The target was a polymer-forming cytoskeletal protein from Bacillaceae.

Target sequence: MFAKQKEDKKLNEITTIIGEETTIEGKLNVEASIRIDGKVLGEVYCLGDVTVGKNGYIEKKLEARNLFIAGKVKGTVKVENKVHIYETGNFDGSCEMKTIVIDEKGQFTGSSMMHNDSNENYDNVVGMEEKSEEA

Starting minibinder sequence: SSIIRMLILMSYKEIVEFFQGQSLRELRRILRLLEEEYRREPSGEIAMEIVLARRFIRIKEEEERSNQ

Here is the predicted structure of the unmutated complex.
Amino acid sequence: MFAKQKEDKKLNEITTIIGEETTIEGKLNVEASIRIDGKVLGEVYCLGDVTVGKNGYIEKKLEARNLFIAGKVKGTVKVENKVHIYETGNFDGSCEMKTIVIDEKGQFTGSSMMHNDSNENYDNVVGMEEKSEEA
Amino acid sequence: SSIIRMLILMSYKEIVEFFQGQSLRELRRILRLLEEEYRREPSGEIAMEIVLARRFIRIKEEEERSNQ
């Protein structure tokens, strides 16, 4: 039962839950996934997914594989893959990701930088603005 | 899918209370939907919800056995 499936399931497994009545000041290193319903004032470095519950709050810095925001995140965020801001979610700051999805009523304030996948097929869109191709 | 989006908008405590309030029949139905979603798009949140659903299924099965 612990082969290839185990690798994916380990990263997708939530092994830590920070409850609503908990405040952490400092640095969290999480080798799987984490759900945060309380407050984290500091840095979160997560190899898996981070879910910020609707009453959760993260301030300062966050790195994750995927980030799901139903609560509030403020600061600098670097996400390997997808950021999803749900209808109760609020993000304020700077954010780097491959894909961002913002549901209706979800709030994004600040800046984002979307990094492309390795294919780079859409560098052609930018290239189309280069020049007149007068032959 | 509707149930899955409802769950993501809940806190962990609210999710626990929601599952605690469901019948064994409803929990089994929800578990099946969660397992389908996990196969389609795995995530930590869905995995957590599957674990919770299975836990409450065991609890309710044990309660039924104890009340026999």

Every structure and binding outcome described here was predicted by computation, and none was measured.

## Candidate 1

I15W+E45M left predicted binding about the same, so the starting design remained the parent sequence. In binder helix 4, M45 exchanged the glutamate's salt bridge to target R35 for packing against target F68, possibly an even trade. In helix 2, I15 had only grazed target R35, and tryptophan found no lasting partner.

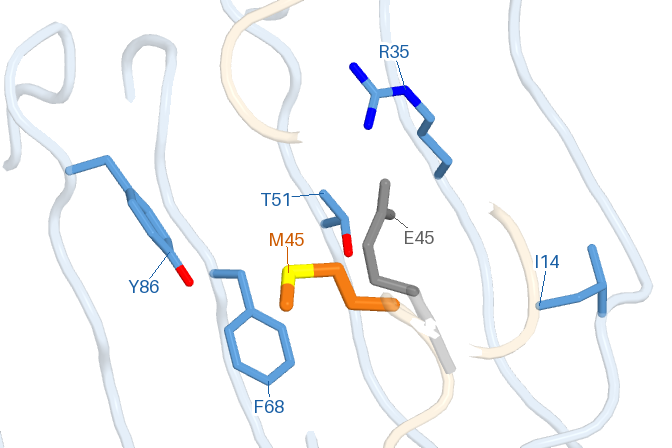
The E45M change, with the old side chain in gray, the new one in orange and target residues, including R35 and F68, in blue. These views use one predicted model apiece and draw its polar contacts as dashes; the discussion ignores those that don't recur across predictions.

## Candidate 2

R5H+E45Y strengthened the modelled interaction and was carried forward. In helix 1, H5 gave up the arginine's salt bridge to target D103 but packed against and hydrogen-bonded to target E87. Y45 lost the bridge to target R35 and lay against target T51 and F68, a plausible surface for an aromatic ring. Together these gains apparently also outweighed the loss of L9 packing on target E87 and of a backbone hydrogen bond between G44 and target N12.

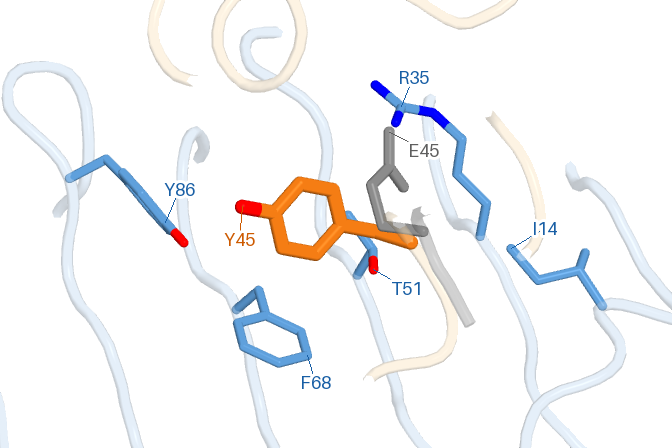
E45Y beside target R35, T51 and F68.

## Candidate 3

With L9E+S43N, predicted binding was much weaker. E9 in helix 1 packed against target K54 but brought a negative charge close to target E87, on which H5 no longer packed. Loop residue N43 kept the serine's contact with target F68, and S11 gained packing on target E20, leaving charge repulsion as the likeliest explanation.

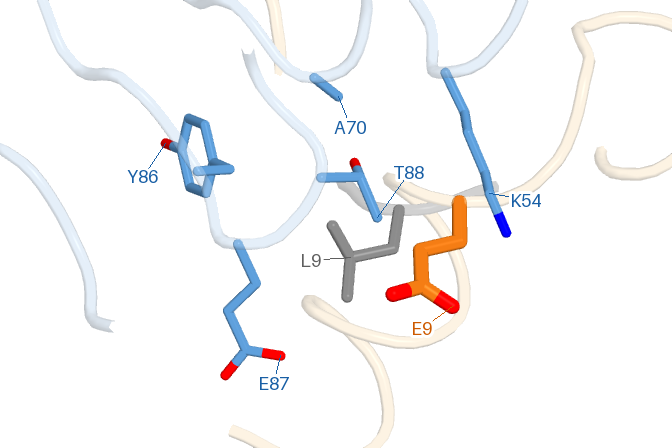
L9E among target K54, Y86, E87 and T88.

## Candidate 4

G44H+Y45L was predicted to be very damaging. In helix 4, the G44 backbone had hydrogen-bonded to target D49, whereas histidine lost that bond and packed on target I14, S33 and D49. L45 retained the tyrosine's partners, target T51 and F68, while H5 lost its packing on target E87. Bulk at position 44 may have prevented a close backbone approach.

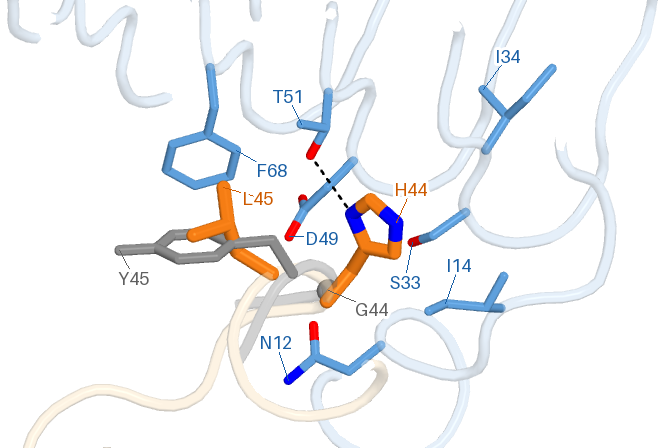
G44H+Y45L with target I14, S33, D49, T51 and F68.

## Candidate 5

The predicted effect of S11Y+G44Y was strongly negative, and the binder could not be placed reliably on the target. In the parent sequence, loop residue S11 had hydrogen-bonded to target E20, and the G44 backbone to target D49. Either site may have lacked room for a tyrosine.

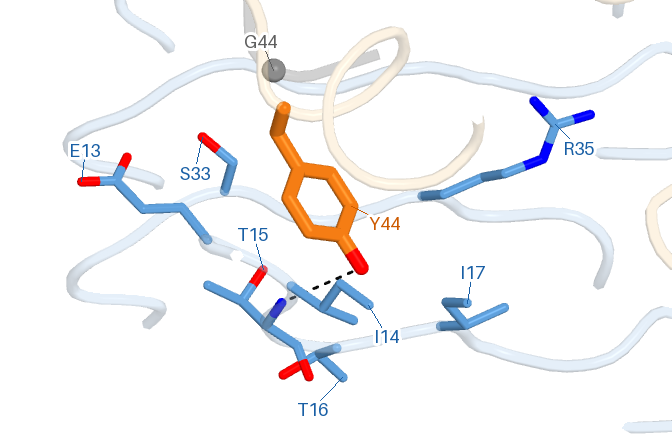
G44Y shown with target I14, S33 and R35.

## Candidate 6

I8K+Y45W was expected to hurt considerably, and no dependable bound arrangement emerged. I8 in helix 1 had rested on target Y86, and Y45 on target T51 and F68. A charge at a nonpolar contact or a larger ring at position 45 could each have disturbed this packing.

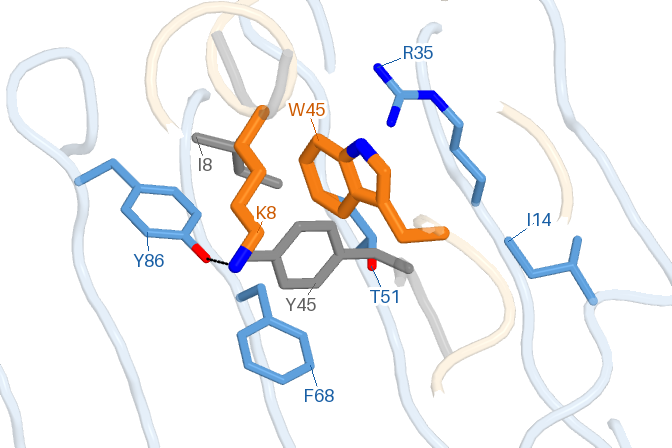
I8K+Y45W with target T51, F68 and Y86.

## Candidate 7

I8R+Y38H made the modelled interaction much weaker and left its geometry uncertain. The changes replaced the isoleucine on target Y86 and a helix 3 tyrosine that had packed against and hydrogen-bonded to target N12. Taken with I8K, this suggested that positive charge suited position 8 poorly, although neither change was made alone.

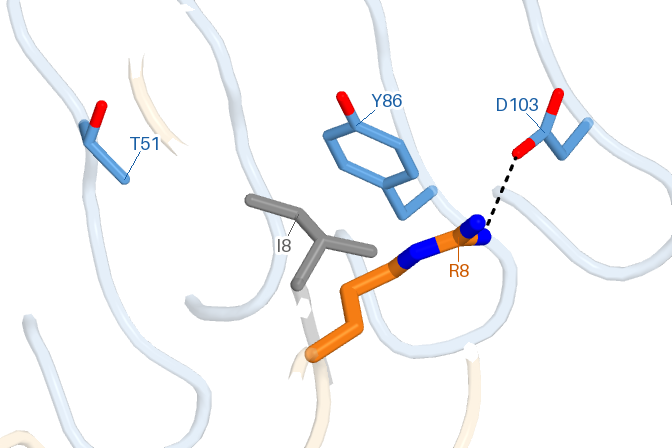
I8R with target T51, Y86 and D103.

## Candidate 8

I15L+S43M was predicted to be tolerated but brought no clear gain, and it was not retained. L15 brushed target R35 as isoleucine had, and M43 lay against target F68 as serine had. New contacts between L9 and target E87, and between the backbone of binder P42 and target N12, made no evident difference.

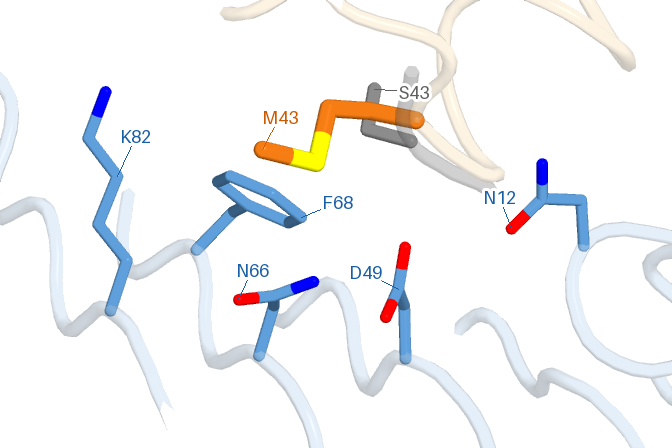
S43M near target D49, F68 and K82.

## Candidate 9

Predicted binding was weaker with I8V+M48L. V8 still packed on target Y86, but L48 in helix 4 touched only target I14, where methionine had also reached target R35. Both changes preserved hydrophobic character, so reduced size or reach was a plausible cause.

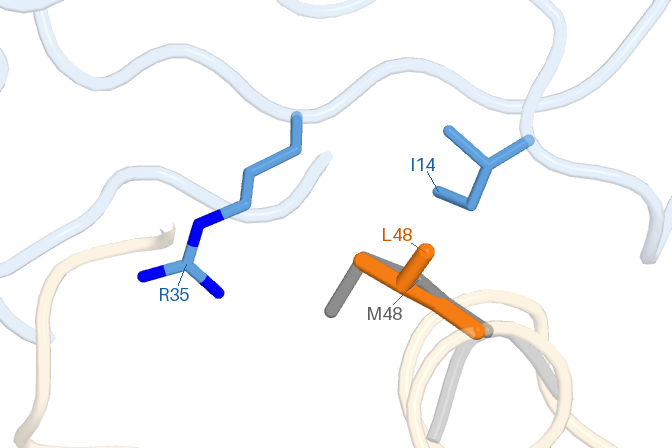
M48L beside target I14 and R35.

## Candidate 10

E14K+E41W had a negative predicted effect. E14 in helix 2 had formed a salt bridge with target K54, and loop residue E41 another with target K82, and neither replacement held a steady contact. Added packing of L9 on target E87 and of S11 on target E20 apparently did not compensate for the lost charge pairs.

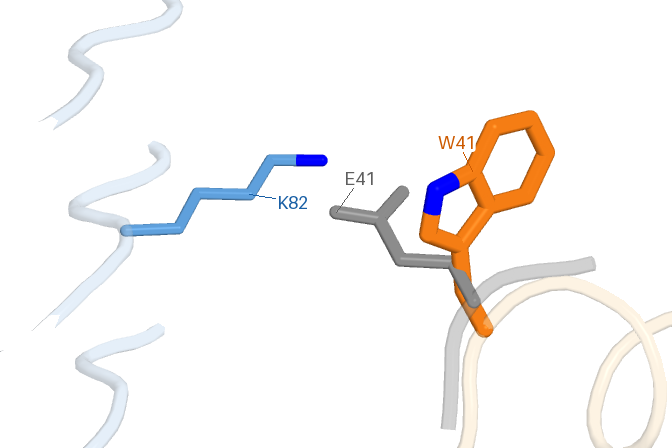
E41W with target K82.

## Candidate 11

I8F+M10E was predicted to be severely damaging, with no trustworthy placement of the binder. I8 had packed on target Y86, while loop residue M10 had bonded to target R35 through its backbone. In principle phenylalanine could preserve the packing and glutamate the backbone bond, so the earlier contacts did not explain the result.

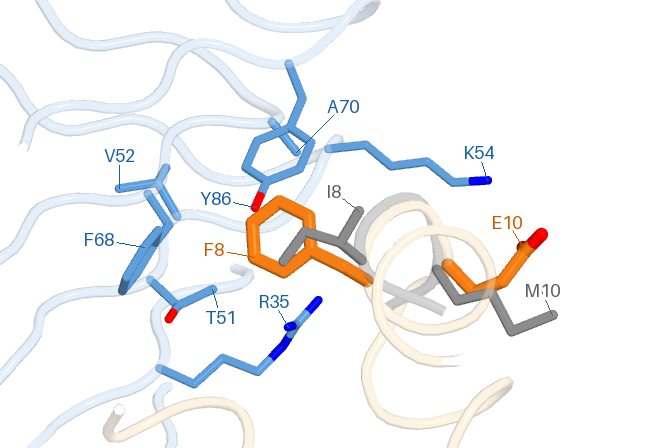
I8F+M10E with target R35, K54, F68 and Y86.

## Candidate 12

The modelled interaction became far weaker with H5N+Y12I. N5 kept neither the histidine's hydrogen bond nor its packing with target E87, although L9 now packed there. In helix 2, I12 preserved the tyrosine's contacts with target I17 and R35 and its backbone bond to target D37, and added packing on D37. The visible losses thus pointed to position 5, without excluding a role for the tyrosine ring.

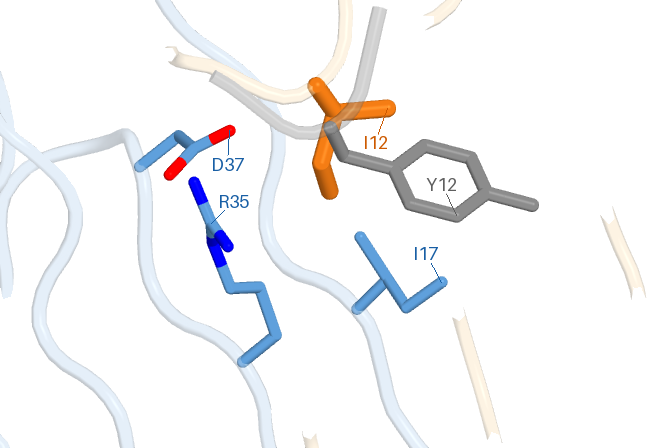
Y12I against target I17, R35 and D37.

## Candidate 13

S11T+S43T was predicted to be advantageous and gave the new parent sequence. Where S11 had hydrogen-bonded to target E20, T11 packed against target E20, K54 and N55. T43 remained on target F68, while Y45 lost its contact with target T51. Threonine adds a methyl group and restricts the backbone, so either loop may have gained a snugger or steadier fit.

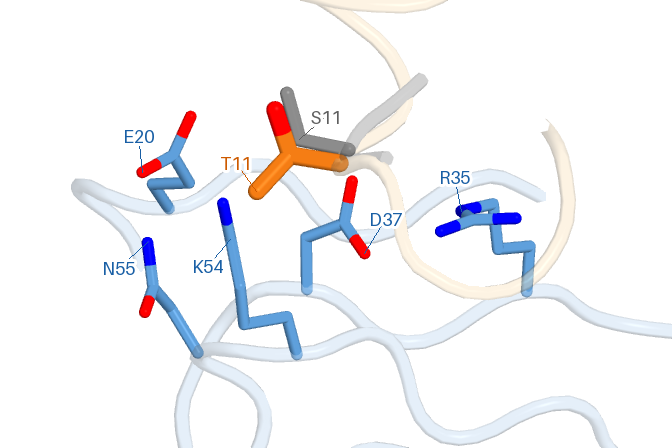
S11T among target E20, K54 and N55.

## Candidate 14

I8M+M48A weakened predicted binding. M8 extended the isoleucine's packing from target Y86 to T51 and F68, but A48 kept only target I14 and lost target R35. As in candidate 9, shortening M48 accompanied a setback, which suggested that its length was useful.

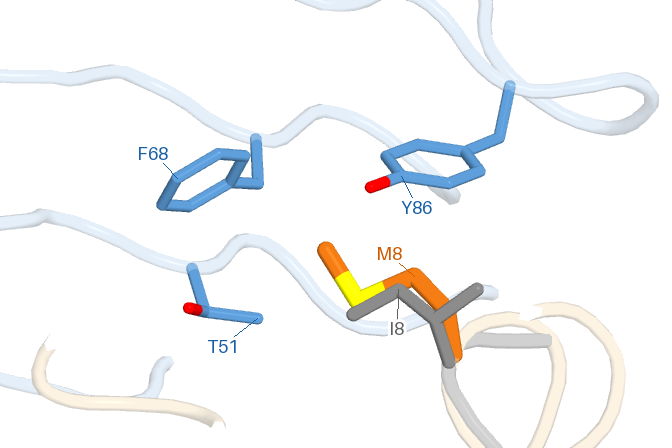
I8M with target T51, F68 and Y86.

## Candidate 15

I8W+Y45E was expected to help, and both changes entered the parent sequence. W8 spread across target T51, F68 and Y86, where isoleucine had packed only on Y86. The restored E45 left target F68, regained its salt bridge to target R35, and packed against and hydrogen-bonded to target T51. The changes may have been complementary, with tryptophan covering the aromatic patch and glutamate satisfying its polar neighbours. M48 ceased to pack on target R35, so that contact was evidently dispensable here.

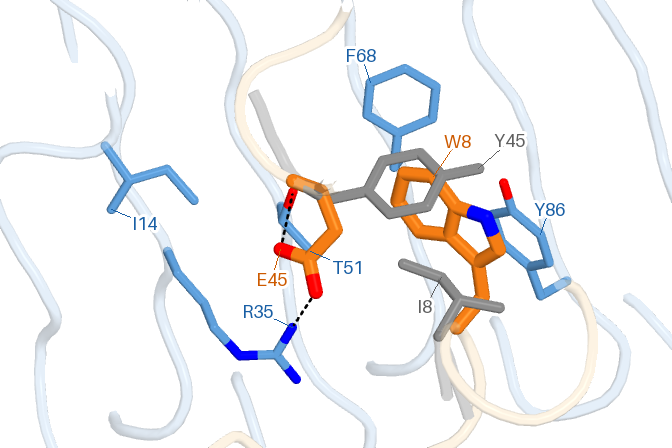
I8W+Y45E with target R35, T51, F68 and Y86.

## Candidate 16

The predicted effect of H5R+T11S, which restored two starting residues, was negative. H5 had by now packed on target Y86 and E87 and hydrogen-bonded to target E87 and D103, whereas R5 made no stable contact, not even its original salt bridge. S11 recovered its hydrogen bond to target E20 but gave up the threonine's broader packing, and L9 lost its packing on target Y86. Both reversions may have contributed.

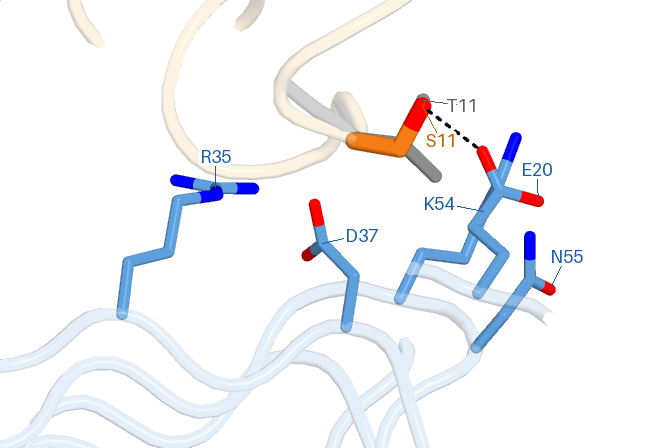
T11S near target E20, K54 and N55.

## Candidate 17

Predicted binding became much weaker with L9Y+I15V, and no reliable complex was obtained. L9 had packed on target Y86 and E87, while I15 only skimmed target R35. Because position 15 had accepted tryptophan and leucine earlier, a poor fit of tyrosine at position 9 seemed the more probable cause.

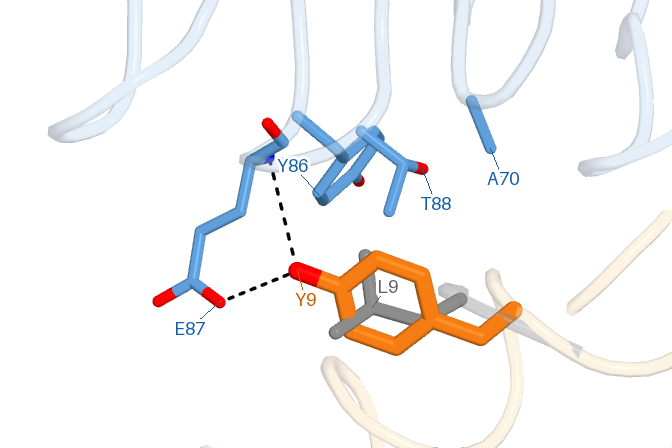
L9Y with target A70, Y86, E87 and T88.

## Candidate 18

W8H+T11D was expected to hurt badly. H8 packed against and hydrogen-bonded to target Y86 but no longer covered target T51 and F68. D11 exchanged the threonine's contacts for packing on target D37, placing its carboxylate near those of target E20 and D37. Reduced packing and charge repulsion were both plausible causes.

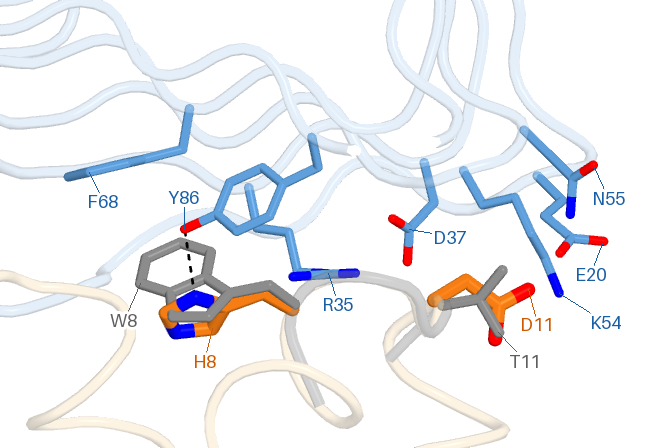
W8H+T11D with target E20, D37, F68 and Y86.

## The final design and the target's preferences

The best design was candidate 15, which differed from the start by R5H+I8W+S11T+S43T. Its interface was modelled with confidence, and its predicted binding was far stronger than that of the starting design.

Final sequence: SSIIHMLWLMTYKEIVEFFQGQSLRELRRILRLLEEEYRREPTGEIAMEIVLARRFIRIKEEEERSNQ

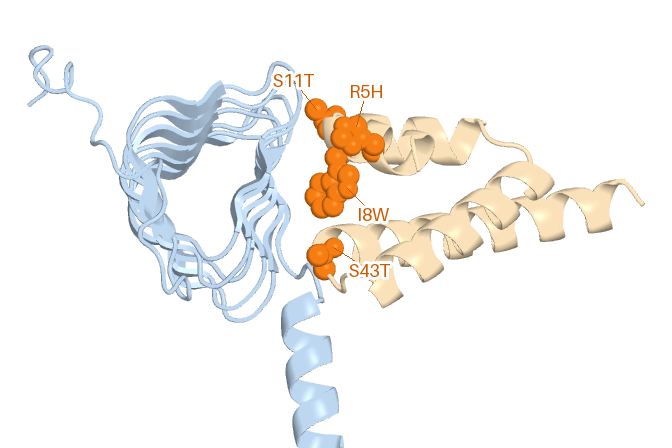
The whole final complex, with the target in pale blue, the binder in pale orange and the side chains that differ from the start as orange spheres.

The predictions favored a binder whose first helix covered target T51, F68, Y86 and E87. This meant a broad aromatic side chain, tryptophan, at position 8, leucine at position 9, and a histidine at position 5 that could both pack and hydrogen-bond. The loops did best with compact threonines at positions 11 and 43, and helix 4 with glycine at position 44 and methionine at position 48, beside target D49 and I14 respectively.

Around this packing, the predictions favored glutamates at binder positions 14, 41 and 45, paired with target K54, K82 and R35, although position 45 also accepted methionine or tyrosine while position 8 was isoleucine. Backbone hydrogen bonds from M10 and Y12 to target R35 and D37, Y12 packing on target I17 and R35, and a hydrogen bond from Y38 to target N12 completed the interface. Position 15 appeared to contribute little.

The predictions disfavored acidic residues at binder positions 9 and 11, near the target's own carboxylates, and rings at positions 9, 11 and 44. They also weighed against positive charge at position 8, shortening M48, and replacing H5 or the E14 and E41 pair. Because every candidate carried two changes, these preferences for individual positions remained inferences.